User: Which surface of this target, RNA polymerase subunit sigma-70 from Eubacteriales, does the minibinder cover?

The target sequence is MKDRKLIERARNGDKDALDEIVIRYYDDIYRFCLYMTGEEQDSYDISQEVFLRFFSYMNSYRHRNLKGYLLIIARNLCRDYLRRRSRENETGFPDGLAEKKDPIGSVELELLMNRLLGQLPCEQREVIILRIREEFKFKEIAGITGDSLSTVKSRYRLGIARMRSLLESEKGDDSL

The starting binder is MSDIIERWDDDFDDDPALRRAQRAAIEFVEAIEKEFPGASDEELREYLRQNSPLFLLYILKNPKK

The two are predicted to dock like this:
Amino acid sequence: MKDRKLIERARNGDKDALDEIVIRYYDDIYRFCLYMTGEEQDSYDISQEVFLRFFSYMNSYRHRNLKGYLLIIARNLCRDYLRRRSRENETGFPDGLAEKKDPIGSVELELLMNRLLGQLPCEQREVIILRIREEFKFKEIAGITGDSLSTVKSRYRLGIARMRSLLESEKGDDSL
Amino acid sequence: MSDIIERWDDDFDDDPALRRAQRAAIEFVEAIEKEFPGASDEELREYLRQNSPLFLLYILKNPKK
């Protein structure tokens, strides 16, 4: 209900309602884009585009879950970005996030998560983020990605298995 | 039962690896609920969001051999 009233006010030209929508959902959108792309500046640019596109669609918006709808837009923009990056022969997930100056404590865990996610195909990566950070059920994720429920479950399973394998190799448990 | 744990009551098929990940997620959430028994579902969700790396690592813990 609170989101519905914000959207109605925004449709009527209330700029404070537009700002409230951005403030409320910016972190979810930016963090999704950052985990998808690994590039801070590009994630900022994509996040801005998400809200601009939502505002241009706002008169026809009928979706029940505003966060989920914003993530549909974000997911599509991130996939377009990643396809373009791949065609331009840019190599893999950048290591730039691992180069942050403060790798201790919570920052170290964040860098590890970014590195693990960066090793996944983007279709697996998005499912992991949506399941674990945004807490969507598999059926809801299927609605966001446009894939079947069985495909979403398979991508989650494969993503978990791959990250477990990567974590074990990094742990350096070489049986000393 | 909290709404957070209900979101992990999902259809995981008969895949042992998925079931292990599901159980690990539920265990982590139950431990957080026990630590903060007065917290609302919204407060617990925010905690999980801010601690996503730790939550993911807990889910990823591998069985030995």

Reply: It covers a largely helical face with a hydrophobic patch, including Met113, Ile132 and Met163, and charged residues such as Arg131, Lys153 and Arg157. The binder's third helix lies on the patch, while its first helix and the acidic loop after it meet the charges. Numbers above 65 always belong to the target, and every swap is in the binder. All structures here are models, so each effect on binding is a prediction, not a measurement.

User: Round 1 is p.Ala17Glu, in the second helix. What happens?

Reply: It is predicted to weaken binding greatly. Ala17 has no consistent contact with the target, yet the glutamate variant cannot be placed reliably, so the contacts leave this unexplained. The starting design remains the current lead.

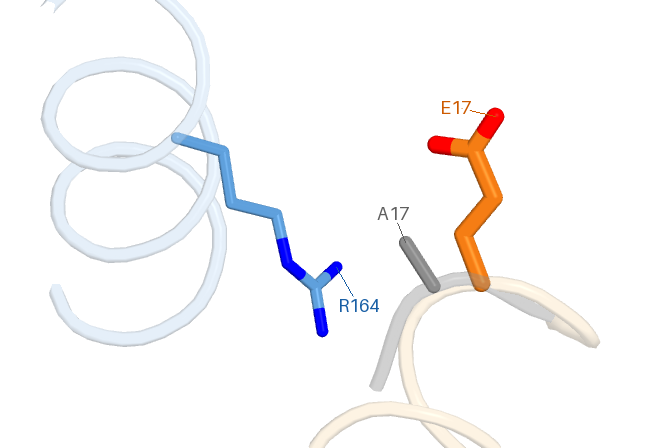
Close-up of p.Ala17Glu near Arg164, with the old side chain gray, the new one orange and target residues blue. Only one of the repeated predictions is pictured each time, with dashes for its possible hydrogen bonds; some don't hold up in repeat predictions, and the text doesn't count them.

User: And round 2, p.Leu56Ile, in the third helix?

Reply: This is a much poorer predicted binder. Leu56 rests against Met113 and Met163, and with isoleucine no dependable complex emerges. Both are hydrophobic, but isoleucine branches closer to the backbone, which suggests that shape matters here.

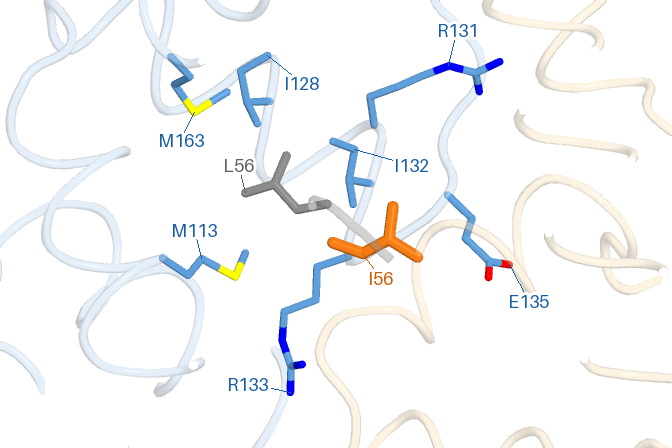
The p.Leu56Ile swap among target residues including Met113, Ile132 and Met163.

User: Round 3 makes p.Asp13Glu in the loop.

Reply: That is predicted to be very damaging. Asp13 forms a salt bridge with Lys153. Glutamate keeps the charge, but its placement on the target is uncertain; perhaps the longer side chain suits this loop less well.

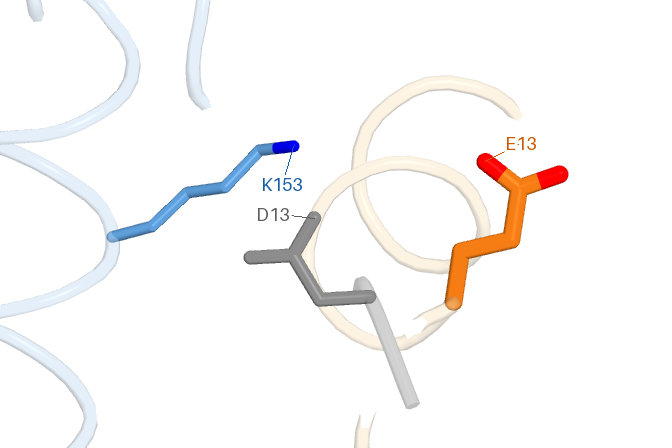
The p.Asp13Glu swap beside target Lys153.

User: What about round 4, p.Phe12Val with p.Pro53Asp?

Reply: The pair is predicted to strengthen binding and becomes the current lead. In the loop, Phe12 packs against Phe138, whereas the smaller valine only grazes it and Lys153. In the third helix, Asp53 keeps proline's contacts with Leu109 and Met113, drops Glu110 and gains a hydrogen bond to the target's Tyr35. That bond, or removing proline from a helix, may help, but neither swap can be credited alone.

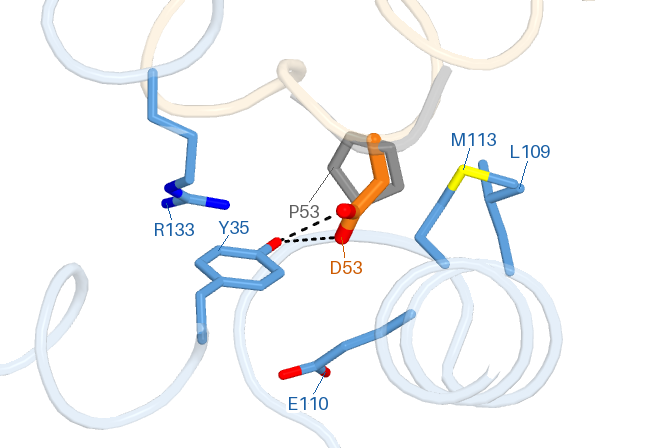
The p.Pro53Asp swap with target Tyr35, Leu109, Glu110 and Met113.

User: Round 5 combines p.Leu54Pro and p.Leu57Tyr, both in the third helix.

Reply: Predicted binding weakens sharply. Both leucines lie against Leu109, and Leu57 also meets Met113. The variant has no trustworthy bound arrangement. Proline could distort the helix, or tyrosine could crowd the patch.

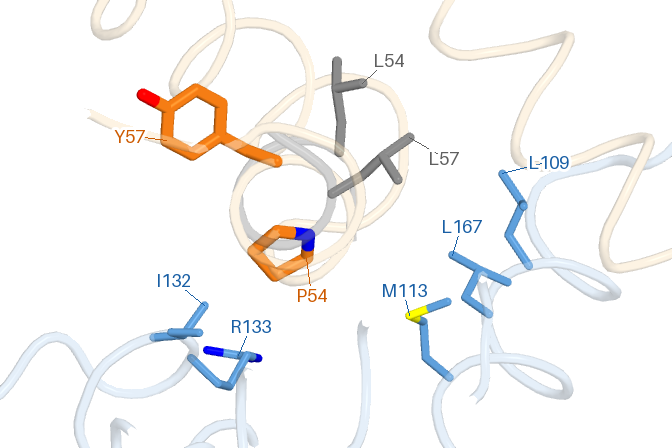
The p.Leu54Pro and p.Leu57Tyr swaps near target Leu109, Met113 and Leu167.

User: How does round 6, p.Arg7Thr with p.Ser52Asp, fare?

Reply: It gives a far poorer predicted binder, with no convincing placement. In the current lead, the binder's first helix uses Arg7 for hydrogen bonds to Arg131 and Glu135 and a salt bridge with Glu140. In the third helix, Ser52 hydrogen-bonds to Arg133. Threonine lacks arginine's reach and charge, though the aspartate may share the blame.

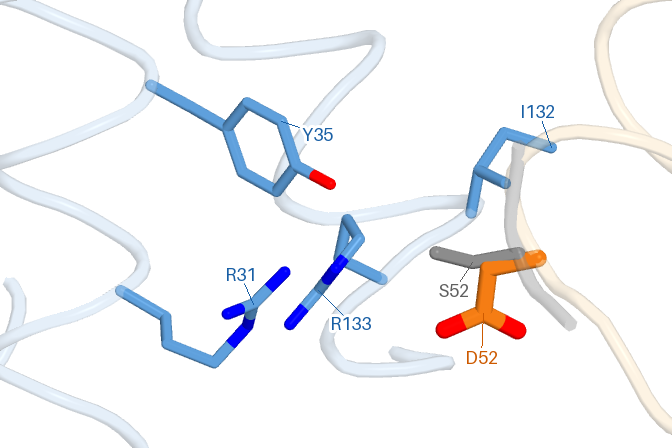
The p.Ser52Asp swap with target Arg31, Tyr35, Ile132 and Arg133.

User: Round 7 brings p.Asp10Ala and p.Lys61Leu.

Reply: Together they are predicted to be highly damaging. The loop's Asp10 forms a salt bridge with Arg131, sits against Lys137 and Phe138, and hydrogen-bonds to the Phe138 backbone. Alanine keeps none of this, and the binder shifts. In the third helix, Leu61 touches Leu167 as lysine does, without the like charge near Lys171. Losing the aspartate is the likelier cause, though it is not isolated.

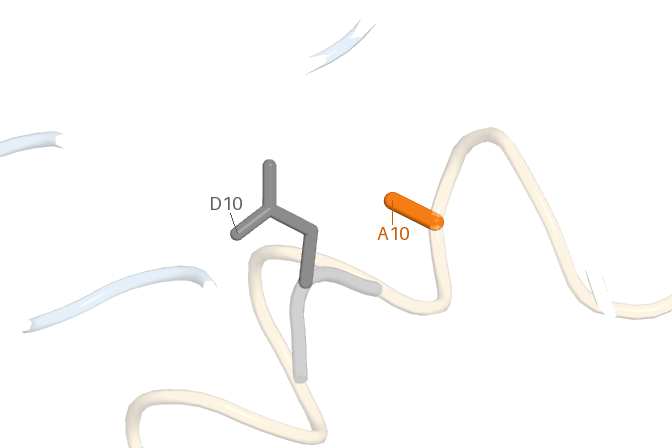
The p.Asp10Ala swap, with no target residue near enough to be drawn.

User: What comes of round 8, p.Arg45Lys with p.Leu56Phe?

Reply: Binding is predicted to weaken greatly. The binder moves, and neither new third-helix residue holds a lasting contact. In the current lead Arg45 only brushes Glu135, while Leu56 nestles among Met113, Ile128, Ile132 and Met163. The ring may be too bulky for that pocket, although the lysine could contribute.

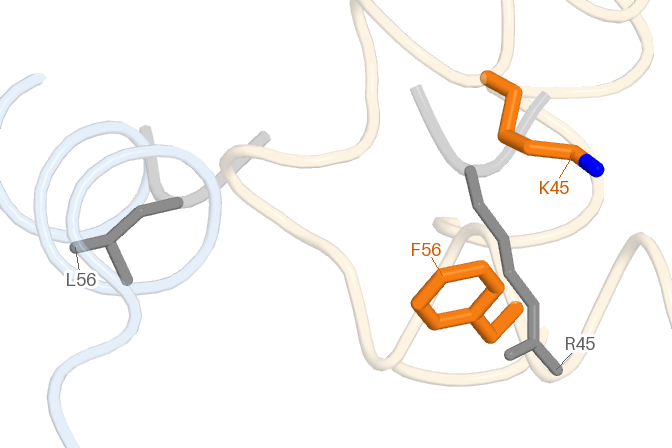
The p.Arg45Lys and p.Leu56Phe swaps, with no target residue in drawing range.

User: Round 9 is p.Asp14Gly, in the loop.

Reply: This is predicted to be tolerated, with essentially no change. Neither aspartate nor glycine engages the target consistently, so there is probably little to lose. The swap is not carried forward.

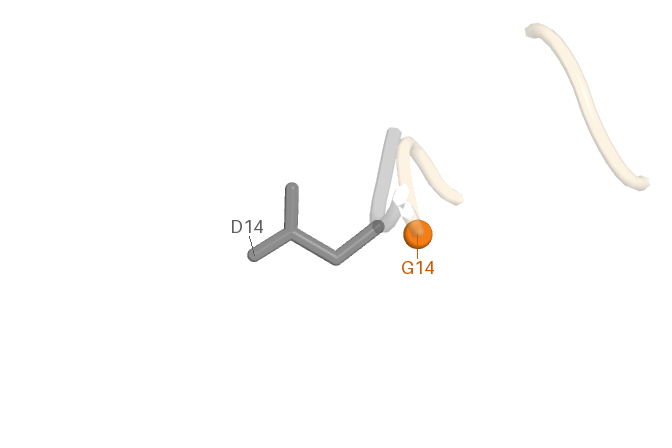
The p.Asp14Gly swap, with no target residue close enough to show.

User: And round 10, p.Asp11Glu with p.Ile59Thr?

Reply: The result is a much poorer predicted binder that cannot be positioned with confidence. Asp11 in the loop hydrogen-bonds to Lys153, and Ile59 in the third helix to Arg164, both through the binder's backbone. The new residues could in principle do the same, so these contacts do not explain the loss.

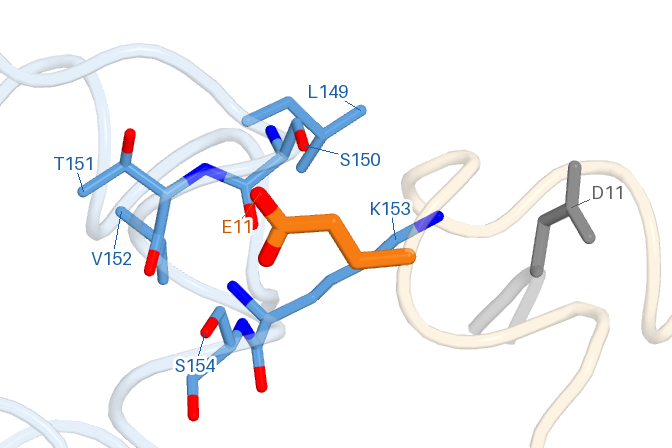
The p.Asp11Glu swap beside the target stretch from Leu149 to Ser154.

User: Round 11 pairs p.Asp10Asn with p.Leu54Glu.

Reply: They are predicted to weaken binding severely. Asparagine resembles aspartate in size but has no charge, and Asn10 merely skims Lys137, losing the links to Arg131 and Phe138. Glu54 still meets Leu109, but puts a charge against a hydrophobic side chain. Either could hurt, although this and round 7 both suggest that position 10 needs its acid.

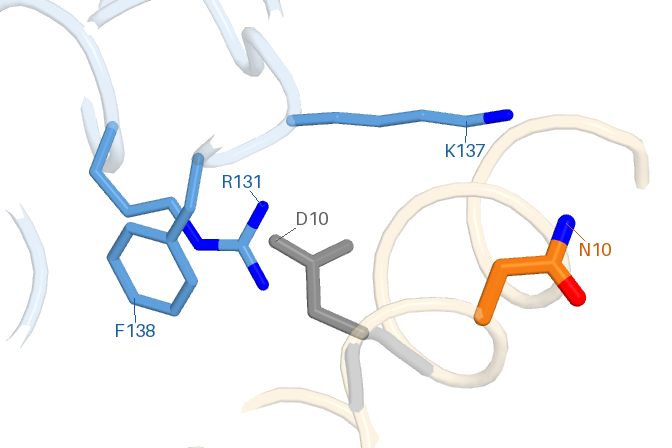
The p.Asp10Asn swap with target Arg131, Lys137 and Phe138.

User: What does p.Asp53Met do in round 12?

Reply: It makes a better predicted binder, which becomes the current lead. Methionine gives up the hydrogen bond to the target's Tyr35 and packs against that residue instead, keeping Leu109 and Met113 and adding Glu110 and Leu117. A long, flexible, nonpolar side chain seems to fill this mostly hydrophobic site better than a short acid.

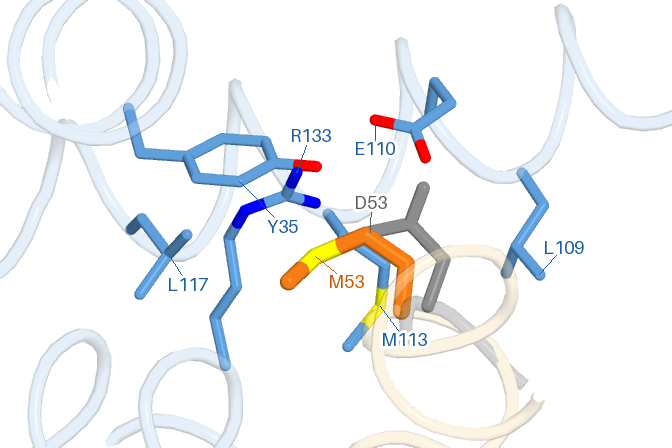
The p.Asp53Met swap among target Tyr35, Leu109, Glu110, Met113 and Leu117.

User: Round 13 is p.Glu6Gly with p.Asp13Asn.

Reply: The combination is predicted to be very damaging, leaving no reliable model of the complex. In the current lead Glu6 hardly reaches Lys137, while Asp13 pairs with Lys153. Glycine may loosen the first helix, and asparagine cannot form a salt bridge, but their effects cannot be separated.

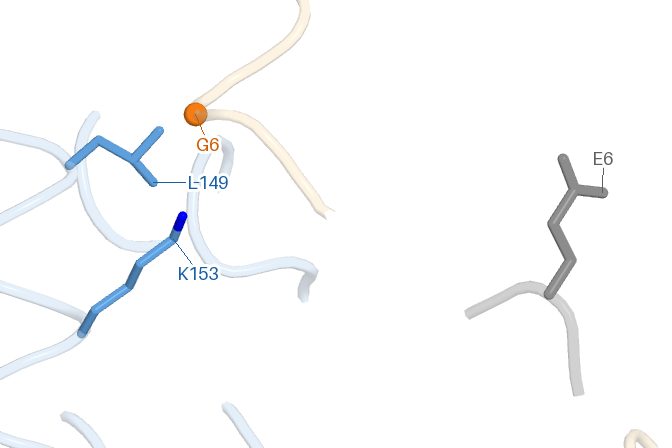
The p.Glu6Gly swap with target Leu149 and Lys153.

User: How about round 14, p.Trp8Phe with p.Ala21Ile?

Reply: This is predicted to be advantageous, and both swaps enter the current lead. In the first helix, Trp8 lies against Arg131 and Ile132; Phe8 lies against Arg131 and Glu135, with a backbone hydrogen bond to Arg131. In the second helix, Ala21 scarcely reaches Tyr156, whereas isoleucine packs against both Tyr156 and Ile160, plausibly filling a hydrophobic gap. Neither swap is tested alone. Elsewhere, the binder's Glu6 gains a salt bridge with Lys137 and its Asp13 loses the one with Lys153, so that bridge appears dispensable.

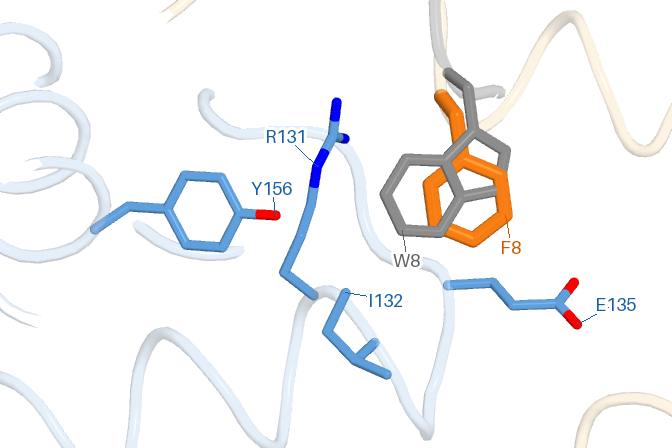
The p.Trp8Phe swap with target Arg131, Ile132, Glu135 and Tyr156.

User: Round 15 tries p.Phe8Asp and p.Arg49His.

Reply: The variant is a far poorer predicted binder, and it sits differently on the target. Asp8 loses the ring's packing against Arg131 and Glu135, making a backbone hydrogen bond to Lys137 instead. In the third helix, His49 trades arginine's salt bridge with the target's Asp28 for hydrogen bonds to Asp28, Arg133 and Glu135. These apparently cannot make up for the lost ring, the lost charge or both.

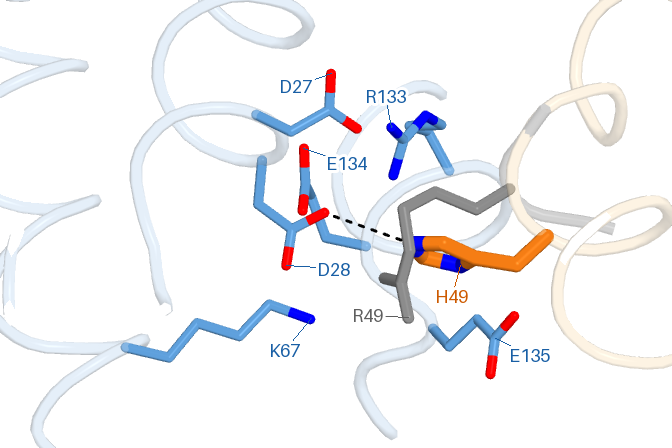
The p.Arg49His swap with target Asp28, Arg133 and Glu135.

User: And p.Arg49Lys, in round 16?

Reply: It is predicted to be tolerated, leaving binding about the same. Lysine preserves the salt bridge with the target's Asp28 and the packing against Arg133, though it comes near the like-charged Lys67. Either long, positive side chain seems to serve. The current lead keeps arginine.

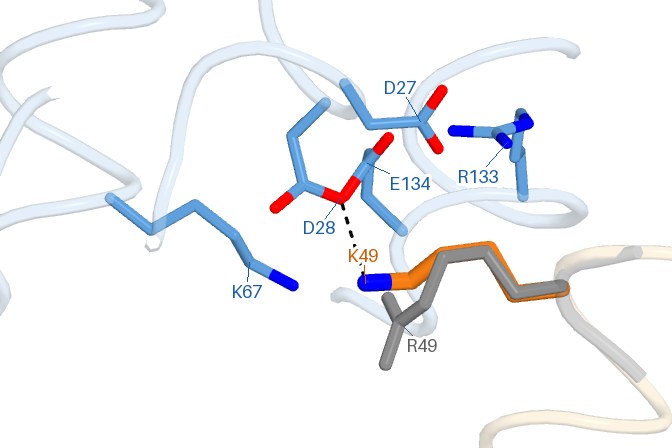
The p.Arg49Lys swap with target Asp28, Lys67 and Arg133.

User: Round 17 puts p.Asp15Phe in the loop.

Reply: That is predicted to weaken binding markedly. Asp15 forms a salt bridge with Arg157. Phenylalanine instead packs against Phe138, Lys153, Tyr156 and Arg157, but the binder shifts, and its first helix loses the Glu6 links to Lys137. The small acid probably helps hold the binder in register, which added packing does not replace.

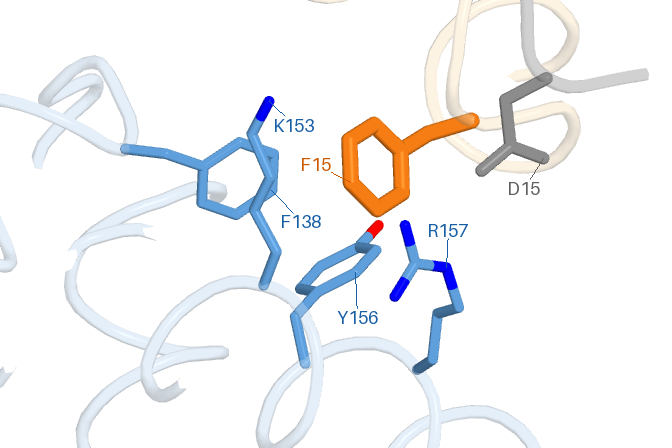
The p.Asp15Phe swap with target Phe138, Lys153, Tyr156 and Arg157.

User: What happens in round 18, with p.Asp15Ala and p.Leu56Met?

Reply: A much poorer predicted binder results, with no credible placement. Alanine cannot pair with Arg157 as Asp15 does, and methionine changes the shape offered to Leu56's pocket of Met113, Ile128, Ile132 and Met163. Each position also fares badly when changed alone, so either swap could be responsible.

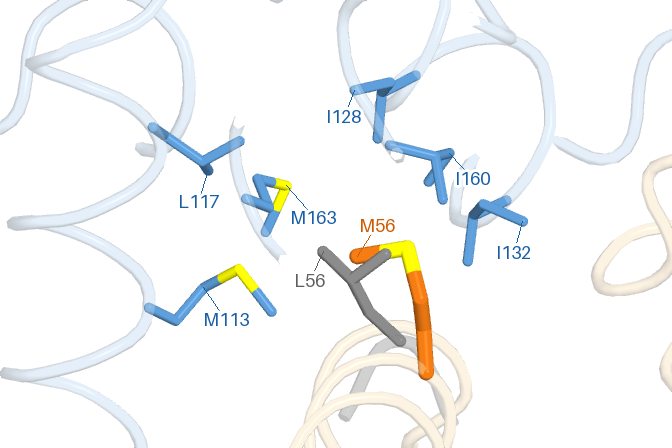
The p.Leu56Met swap among target Met113, Ile128, Ile132 and Met163.

User: Which design comes out best overall?

Reply: The one from round 14, carrying p.Trp8Phe, p.Phe12Val, p.Ala21Ile and p.Pro53Met. It is a far better predicted binder than the start, and its interface is modelled with confidence.

Its sequence is MSDIIERFDDDVDDDPALRRIQRAAIEFVEAIEKEFPGASDEELREYLRQNSMLFLLYILKNPKK

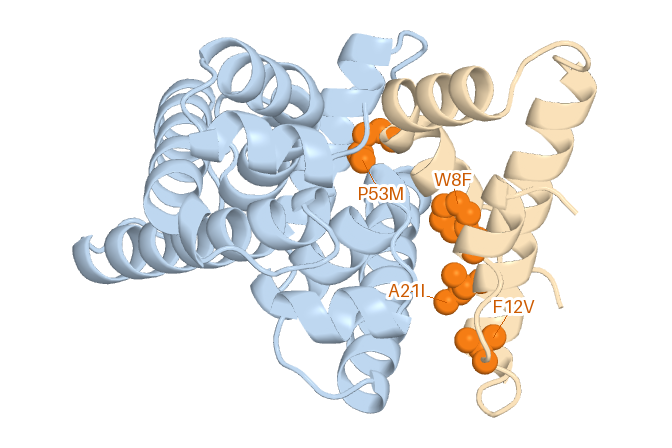
The whole final complex, with the target pale blue, the binder pale orange and side chains that differ from the start as orange spheres.

User: So what does this target want from a binder?

Reply: The predictions favor a well-fitted hydrophobic face on the binder's third helix: methionine at 53 against the target's Tyr35, Leu109 and Met113, and leucine at 56 in the pocket by Ile128 and Ile132, supported by leucines at 54, 57 and 60. Phe8 and Ile21, favored as a pair, add packing against Arg131 and against Tyr156 and Ile160.

Around that, they favor complementary charges on the binder: Asp10 for Arg131, Asp15 for Arg157, Arg7 for Glu140, and arginine or lysine at 49 for the target's Asp28. The evidence for positions 7 and 10 comes only from paired swaps. Position 14 accepts glycine.

They argue against replacing Leu56, removing the acids at 10 and 15, or putting glutamate at 13 or 17. Even swaps that keep the charge or the hydrophobic character can be predicted to cost a great deal when they alter length or branching.